The target is a PA2169 family four-helix-bundle protein from Litorimonas.

Target sequence: MSQTPPAETQIQINILNDITQTMIDSYNGYKTCLQDFQNDNALYVRFTERANSRSQIISEFQSAVEELGGEPKTEGSISGAAHRGLIKFTTLFQDDAKAACQAIDDGEAFLAEKIKEALRTPELLPRTETLLNKALKGAQQGELFANVLESSL

Starting binder sequence: MTEHERRVRRFRRRARTKRFLLRALETNPDLTPETVAAIEAYIGMLADLIETLERIIREEAAA

Predicted starting complex, target first:
């Protein structure tokens, strides 16, 4: 029986989906960077680990949305073709590896701050809060990863 | 300088770089509308991030 979720449940769905969409953008960012690191085994492994970790958290958010009766986001805000175009034209002025690190840093910082803002919502259910905190740790680790890597180039 | 202030400086520089990119390449025939939209979205993301951090800086200064 199809029903409109209660207002508090809809707040959870909206927050989880907004963060899910942002995480998909970040995931796509990691995947795009892997194309630049095909011949650098250490960087390829590290970026693959980050992409896999992000994908796992995305799945957890999507499952939580479904359990709340919502429709989980499955696409990011930017198409893959548009994202690849952004990288292509950025690298006309910057080294591929540095451009990739800056893009990851920017995206992870944006994600972390969006999650922190979401955590200020007074109507959060405990499960939503737990998932948001898990995602926040991942975003902060991603930002640190990108900063450390960029400084080594 | 605080950590949030350092981050604002970093993201402002990156936003400036992306705006420069749009101007430098505005007549490039390979620059598709989809790519322009992606660069503008990226600039918007950085602007939102900067606004959030500046609000936090103001709140910390008032405390």

All structures and binding outcomes here are computed estimates, and none has been measured.

Round 1 substitutes D30K in the binder's loop. Against the baseline, at this point the starting design, it likely loses on binding. D30 only grazes target F89, and with lysine there the complex cannot be modelled reliably. So faint a contact does not explain the loss.

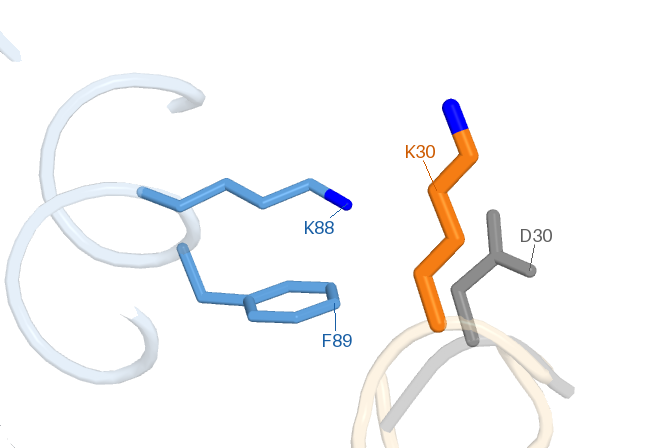
D30K laid onto the earlier pose near target K88 and F89, with the old side chain gray, the new one orange and target residues blue. Throughout, dashed lines are the polar contacts of just the one model drawn; a bond that most other predictions lack is treated as absent in the text.

If R10I is made in the binder's first helix, binding is likely to be poorer. R10 forms salt bridges with target D105 and E143, whereas the variant has no dependable placement. Isoleucine cannot pair with either carboxylate, which suggests that positive charge matters here.

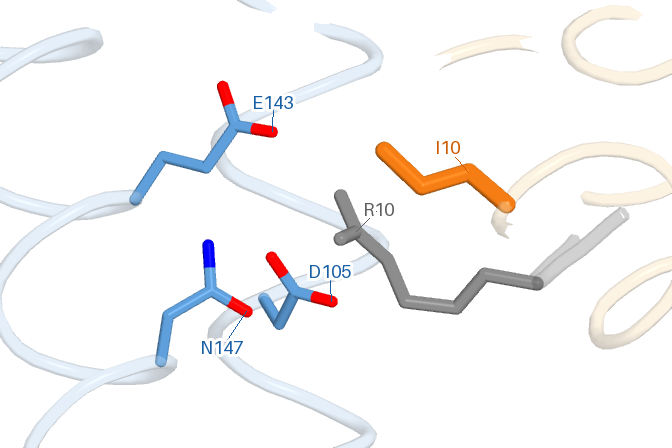
R10I laid onto the earlier pose, with target D105, E143 and N147.

Round 3 makes L49I in the second helix, and the expectation is that it weakens binding greatly. L49 rests against target A109, F110 and E113; with isoleucine, the binding arrangement becomes uncertain. The two side chains are isomers, but isoleucine branches next to the backbone, so this site probably reads shape as well as hydrophobicity.

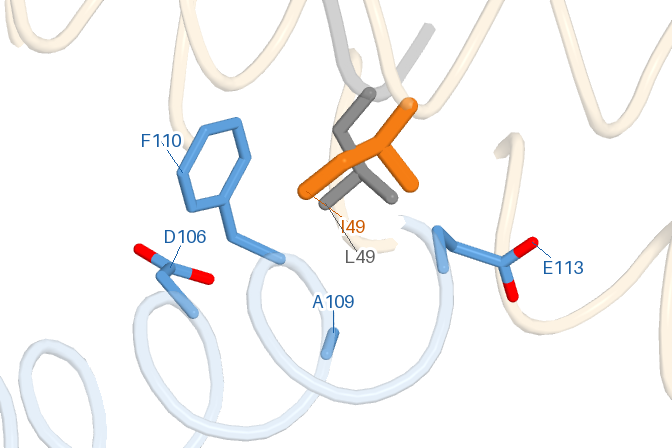
L49I with target D106, A109, F110 and E113.

Next comes M45L, one turn away. The predicted call is reduced binding. M45 lies across target D106, G107 and F110, and the leucine variant finds no convincing fit. A slender, flexible methionine may follow the surface over that glycine better than a shorter, branched side chain can.

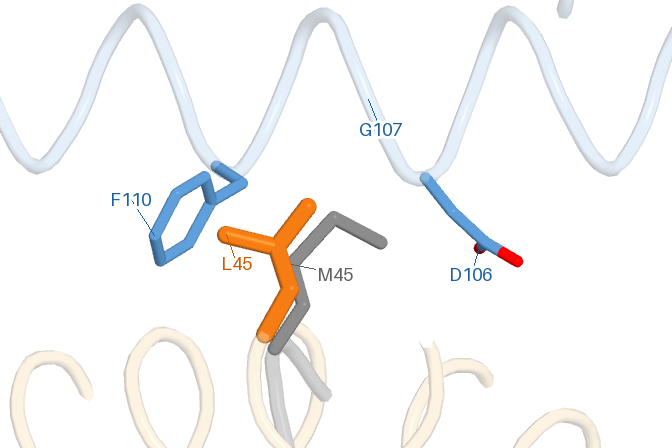
M45L laid onto the earlier pose, with target D106, G107 and F110.

Predicted affinity following A24V, D30V and M45Y together turns out lower. Binder A24 and D30 only brush target F93 and F89, respectively, so M45 has the most contact to lose. A rigid ring may suit its site poorly, but the new complex is unresolved and the three effects cannot be separated.

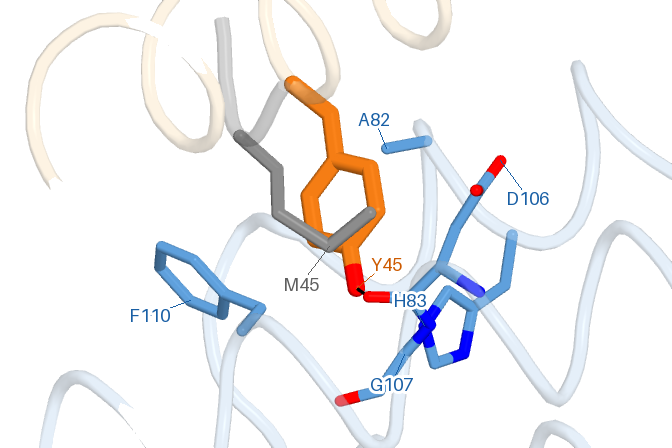
M45Y with target A82, H83, D106, G107 and F110.

Against the baseline, Y42R in the second helix likely loses heavily on binding. Y42 does two jobs, leaning on target L86 and D106 while hydrogen bonding to D106. Arginine might seem a natural partner for aspartate, yet it yields no trustworthy model. The ring's flat, compact shape is plausibly worth more here than a charge.

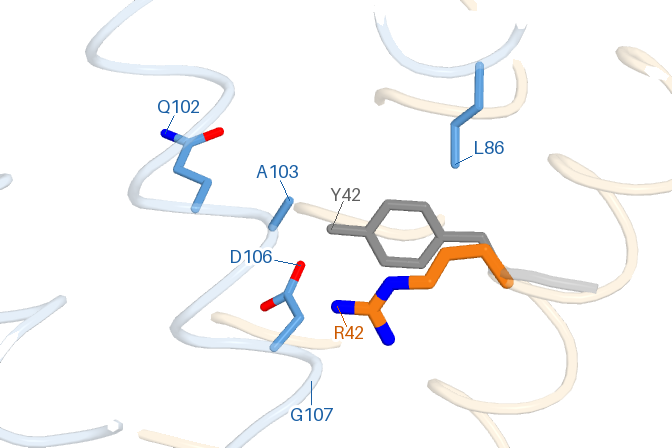
Y42R laid onto the earlier pose, with target L86, Q102, A103, D106 and G107.

If L21A, D48L and L49M are made together, binding is likely to be poorer. Binder L21 contacts target F89 and F93, D48 skims target F110, and L49 covers target A109, F110 and E113. The variant cannot be placed with confidence. Disturbing two hydrophobic patches at once could account for this, though no single substitution can be blamed.

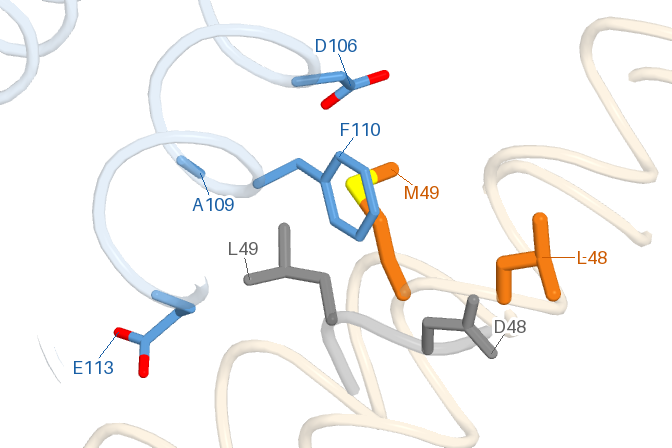
L49M and D48L with target D106, A109, F110 and E113.

Round 8 makes I56K, late in the second helix, and the expectation is that it strengthens binding. I56 hardly reaches target E113, but lysine forms a salt bridge with it, apparently outweighing the like charge of target K116 nearby. Elsewhere, binder R14 gains a hydrogen bond to the backbone of target Q102, and binder Y42 meets target A103. I56K joins the baseline.

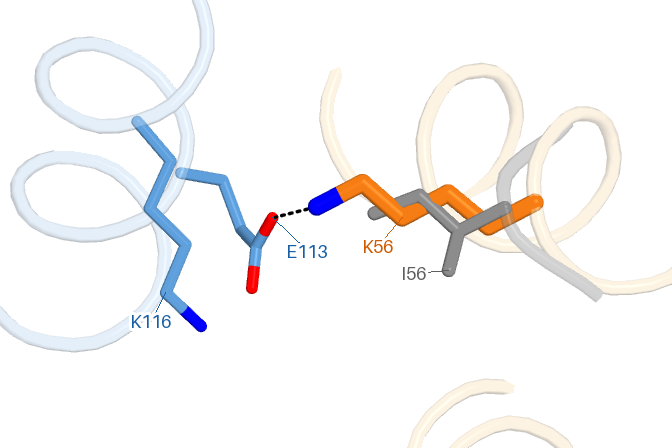
I56K with target E113 and K116.

We turn to E34A, early in the second helix. The predicted call is sharply reduced binding. E34 makes only glancing contact with target A82, yet the alanine variant has no reliable bound arrangement. The contacts do not explain a loss this large.

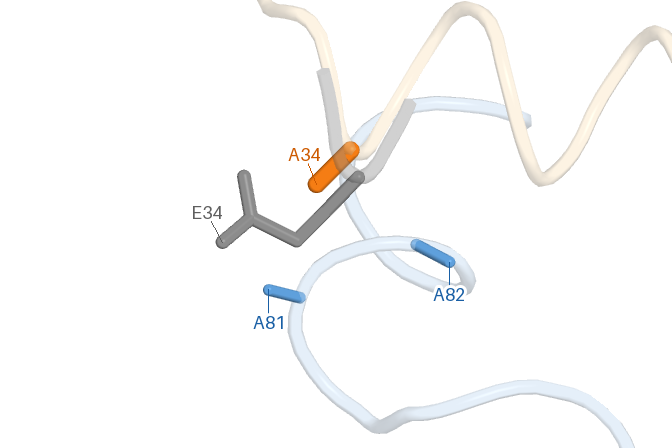
E34A with target A81 and A82.

Predicted affinity following R10K, F20N and T52A turns out much higher. K10 keeps the salt bridge to target D105 but gives up the one to E143. Binder position 20 has no steady target contact in the baseline or the variant, and position 52 just brushes target E113 in both. Binder R14 loses its hydrogen bond to target Q102 and its packing against D106, and binder L25 parts from target L92. These contacts do not account for the gain, and no one substitution can take the credit. All three enter the baseline, alongside I56K.

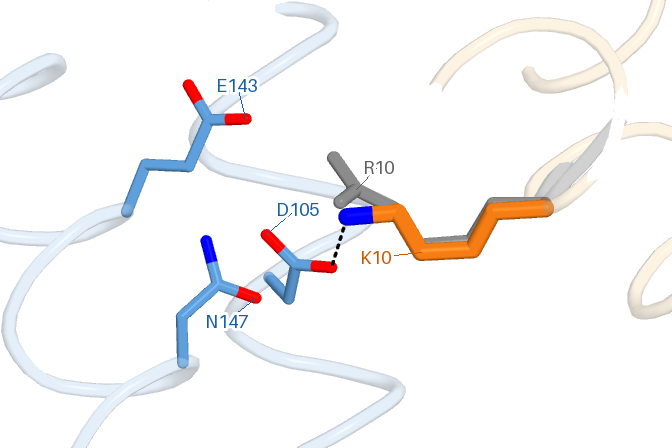
R10K with target D105, E143 and N147.

Against this new baseline, E34R, T35G and L53E together likely lose by a wide margin on binding. Binder E34 now rests on target A82, and T35 on target G85 and F89; neither replacement holds a steady contact. L53 grazes target E113, so E53 brings two negative charges together. Other contacts shift, including the loss of binder L21's contact with target F89. Lost packing and repulsion could both contribute.

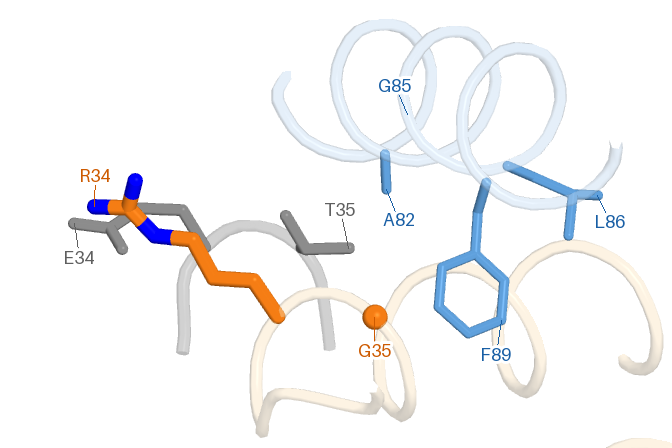
T35G and E34R with target A82, G85, L86 and F89.

If I39V, L49Y and R55L are made, binding is likely to be far poorer. Valine shortens the side chain that meets target L86, tyrosine puts a bulky ring where L49 fits against target A109, F110 and E113, and R55L removes a charge that by now scarcely reaches target E117. No credible complex emerges. The result agrees with a tight fit at binder position 49 without isolating it.

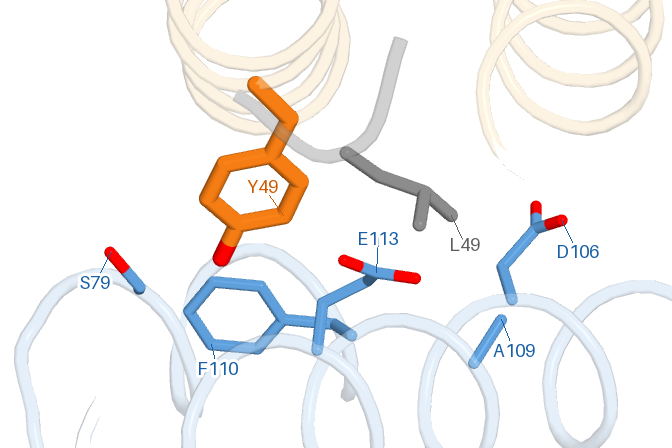
L49Y with target S79, D106, A109, F110 and E113.

Round 13 makes Y42H, and the expectation is that it leaves binding about unchanged. Histidine keeps both the packing and the hydrogen bond with target D106, and touches target A103 in place of L86. Binder K18 picks up L86 while losing its hydrogen bond to target T90. Set beside Y42R, this suggests that the position wants a ring able to hydrogen bond. The baseline keeps tyrosine.

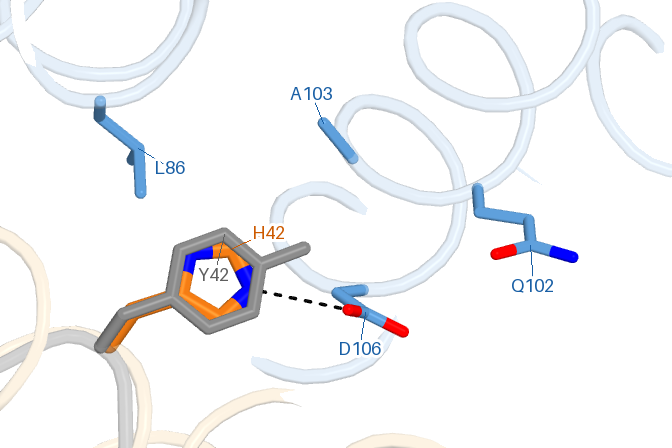
Y42H with target L86, Q102, A103 and D106.

Now consider A38G in the second helix. The predicted call is reduced binding. A38 sits against target A82, whereas glycine only skims target A82, G85 and L86. Among other shifts, binder K10 and R14 both lose their salt bridges to target D105. The methyl group probably helps seat the helix, and glycine may also loosen the helix itself.

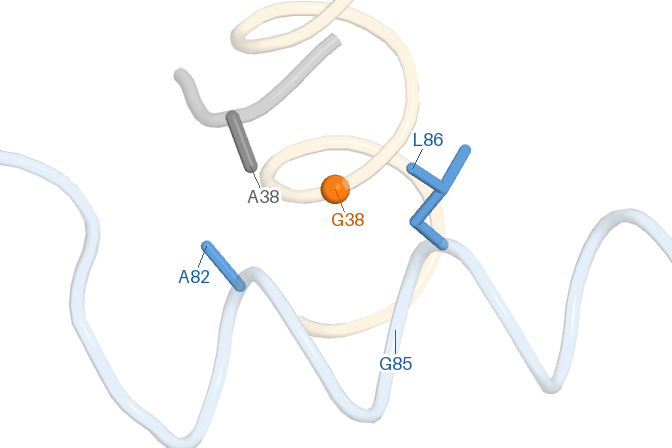
A38G with target A82, G85 and L86.

Predicted affinity following D30K, tried this time on the current baseline, turns out lower. D30 lightly touches target K88 and F89, while K30 lies against target L92. Binder L25 loses target F89, and binder K18 moves its hydrogen bond from target T90 to Q94. The new loop contact seems not to repay the rearrangement, and lysine has now fared worse here in two backgrounds.

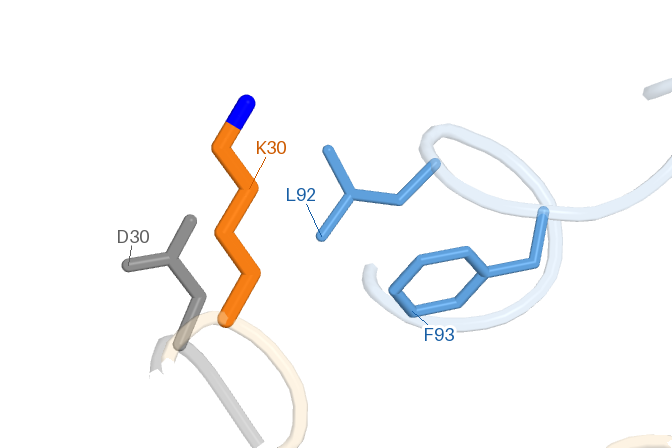
D30K with the old binder laid onto the new pose, near target L92 and F93.

Against the baseline, K10A, K18S and L49F together likely lose badly on binding. They remove the lysine paired with target D105, shorten the one hydrogen bonded to target T90, and set a ring where leucine meets target A109, F110 and E113. The bound structure is left in doubt, and any of the three could be responsible.

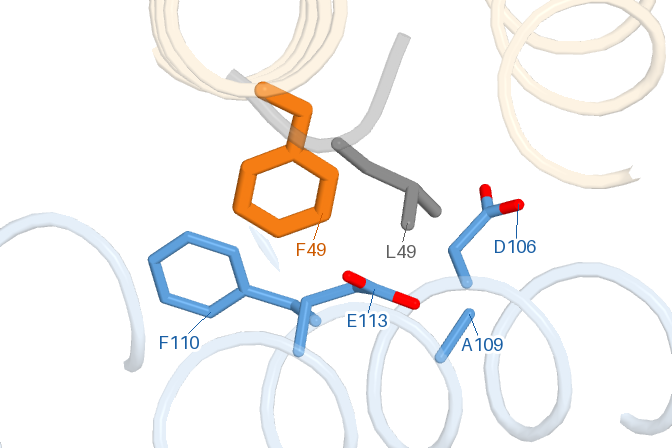
L49F with target D106, A109, F110 and E113.

If T35R is made, binding is likely to be much poorer. T35 nestles against target G85 and F89, and arginine retains only F89. Binder L21 also loses F89, and binder K18 again trades target T90 for Q94. A target glycine allows a close approach, which a compact threonine probably exploits better than a long, charged side chain.

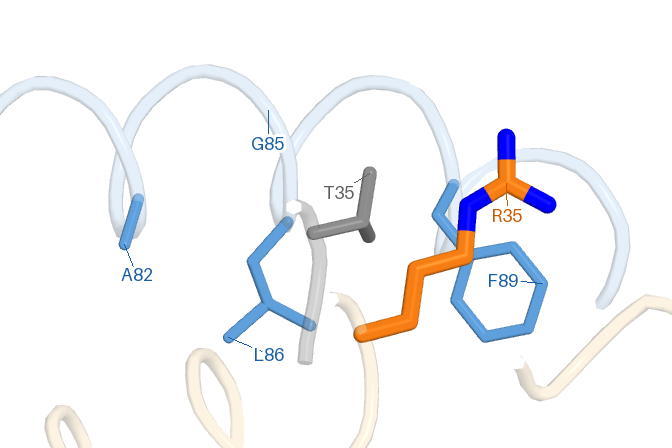
T35R with target A82, G85, L86 and F89.

Round 18 makes L21I in the first helix, and the expectation is that binding stays much the same. Leucine contacts target F89 and F93, and isoleucine keeps only F93. Binder A24 gains contact with F93, perhaps compensating, while binder K18 loses its hydrogen bond to target T90. The swap that is so costly at position 49 is tolerated here, though the baseline retains leucine.

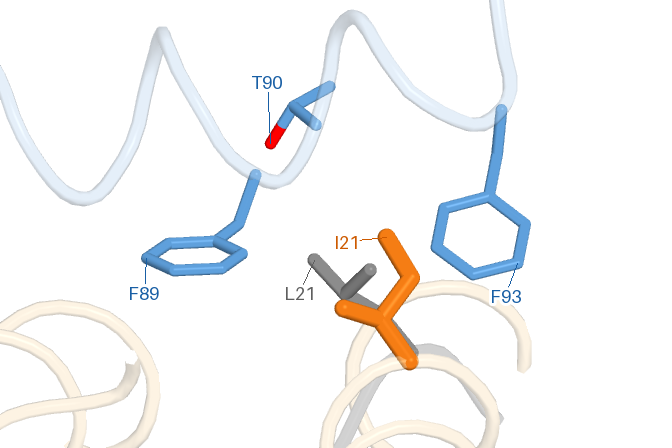
L21I with target F89, T90 and F93.

Next is K10F. The predicted call is greatly reduced binding. Phenylalanine cannot maintain the salt bridge from binder K10 to target D105, and the variant has no well-defined placement. As with R10I, a hydrophobic side chain appears ill suited to this acidic patch.

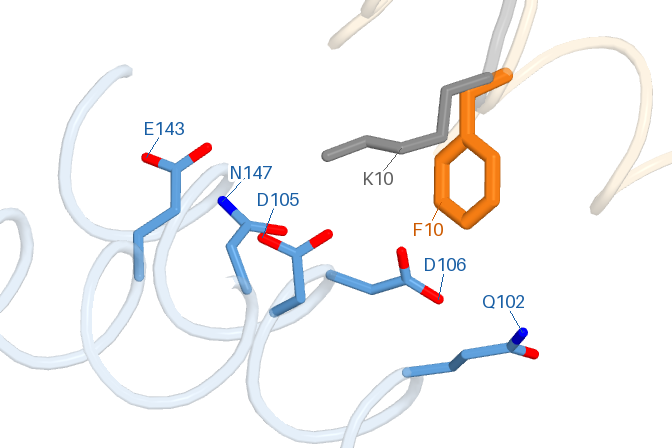
K10F laid onto the earlier pose, with target Q102, D105, D106, E143 and N147.

The best design overall is the baseline from round 10, carrying R10K, F20N, T52A and I56K. It is predicted to bind far better than the start, and its interface is modelled with confidence.

Final binder sequence: MTEHERRVRKFRRRARTKRNLLRALETNPDLTPETVAAIEAYIGMLADLIEALERKIREEAAA

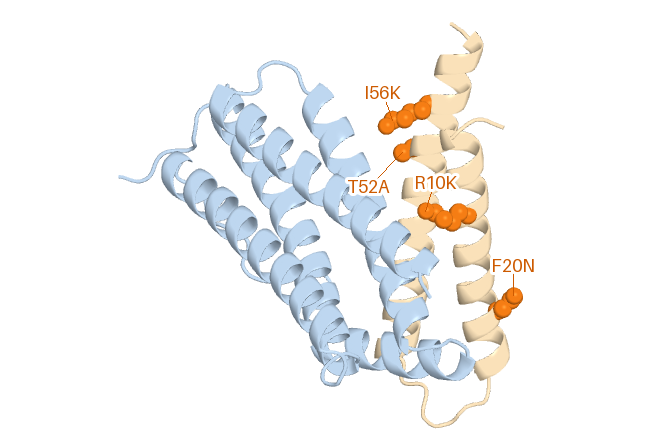
The whole final complex, with the target pale blue, the binder pale orange and the side chains that differ from the start as orange spheres.

The predictions favor a binder that meets this target's acidic residues with positive charge. Binder position 10 wants lysine or arginine facing target D105, and lysine at 56 helps, apparently by pairing with target E113. Binder R7 bridges to target E113 and E143, and R14 to target D105, D106 and E150, although neither was varied.

They also favor closely fitted side chains along the binder's second helix: threonine at 35 against target G85 and F89, alanine at 38 against target A82, tyrosine or histidine at 42 hydrogen bonding to target D106, and methionine at 45 and leucine at 49 beside target F110. Binder L21, L25 and L31 cover target F89, with L21 also reaching F93, and isoleucine is acceptable at 21. Binder E34 and D30 are worth keeping, for reasons the contacts leave unclear.

The predictions argue against hydrophobic residues at binder position 10, lysine at 30, arginine at 35 or 42, and glycine at 38. Even conservative replacements at 45 and 49 are disfavored, and every variant that changes L49, alone or in company, is predicted to bind less well.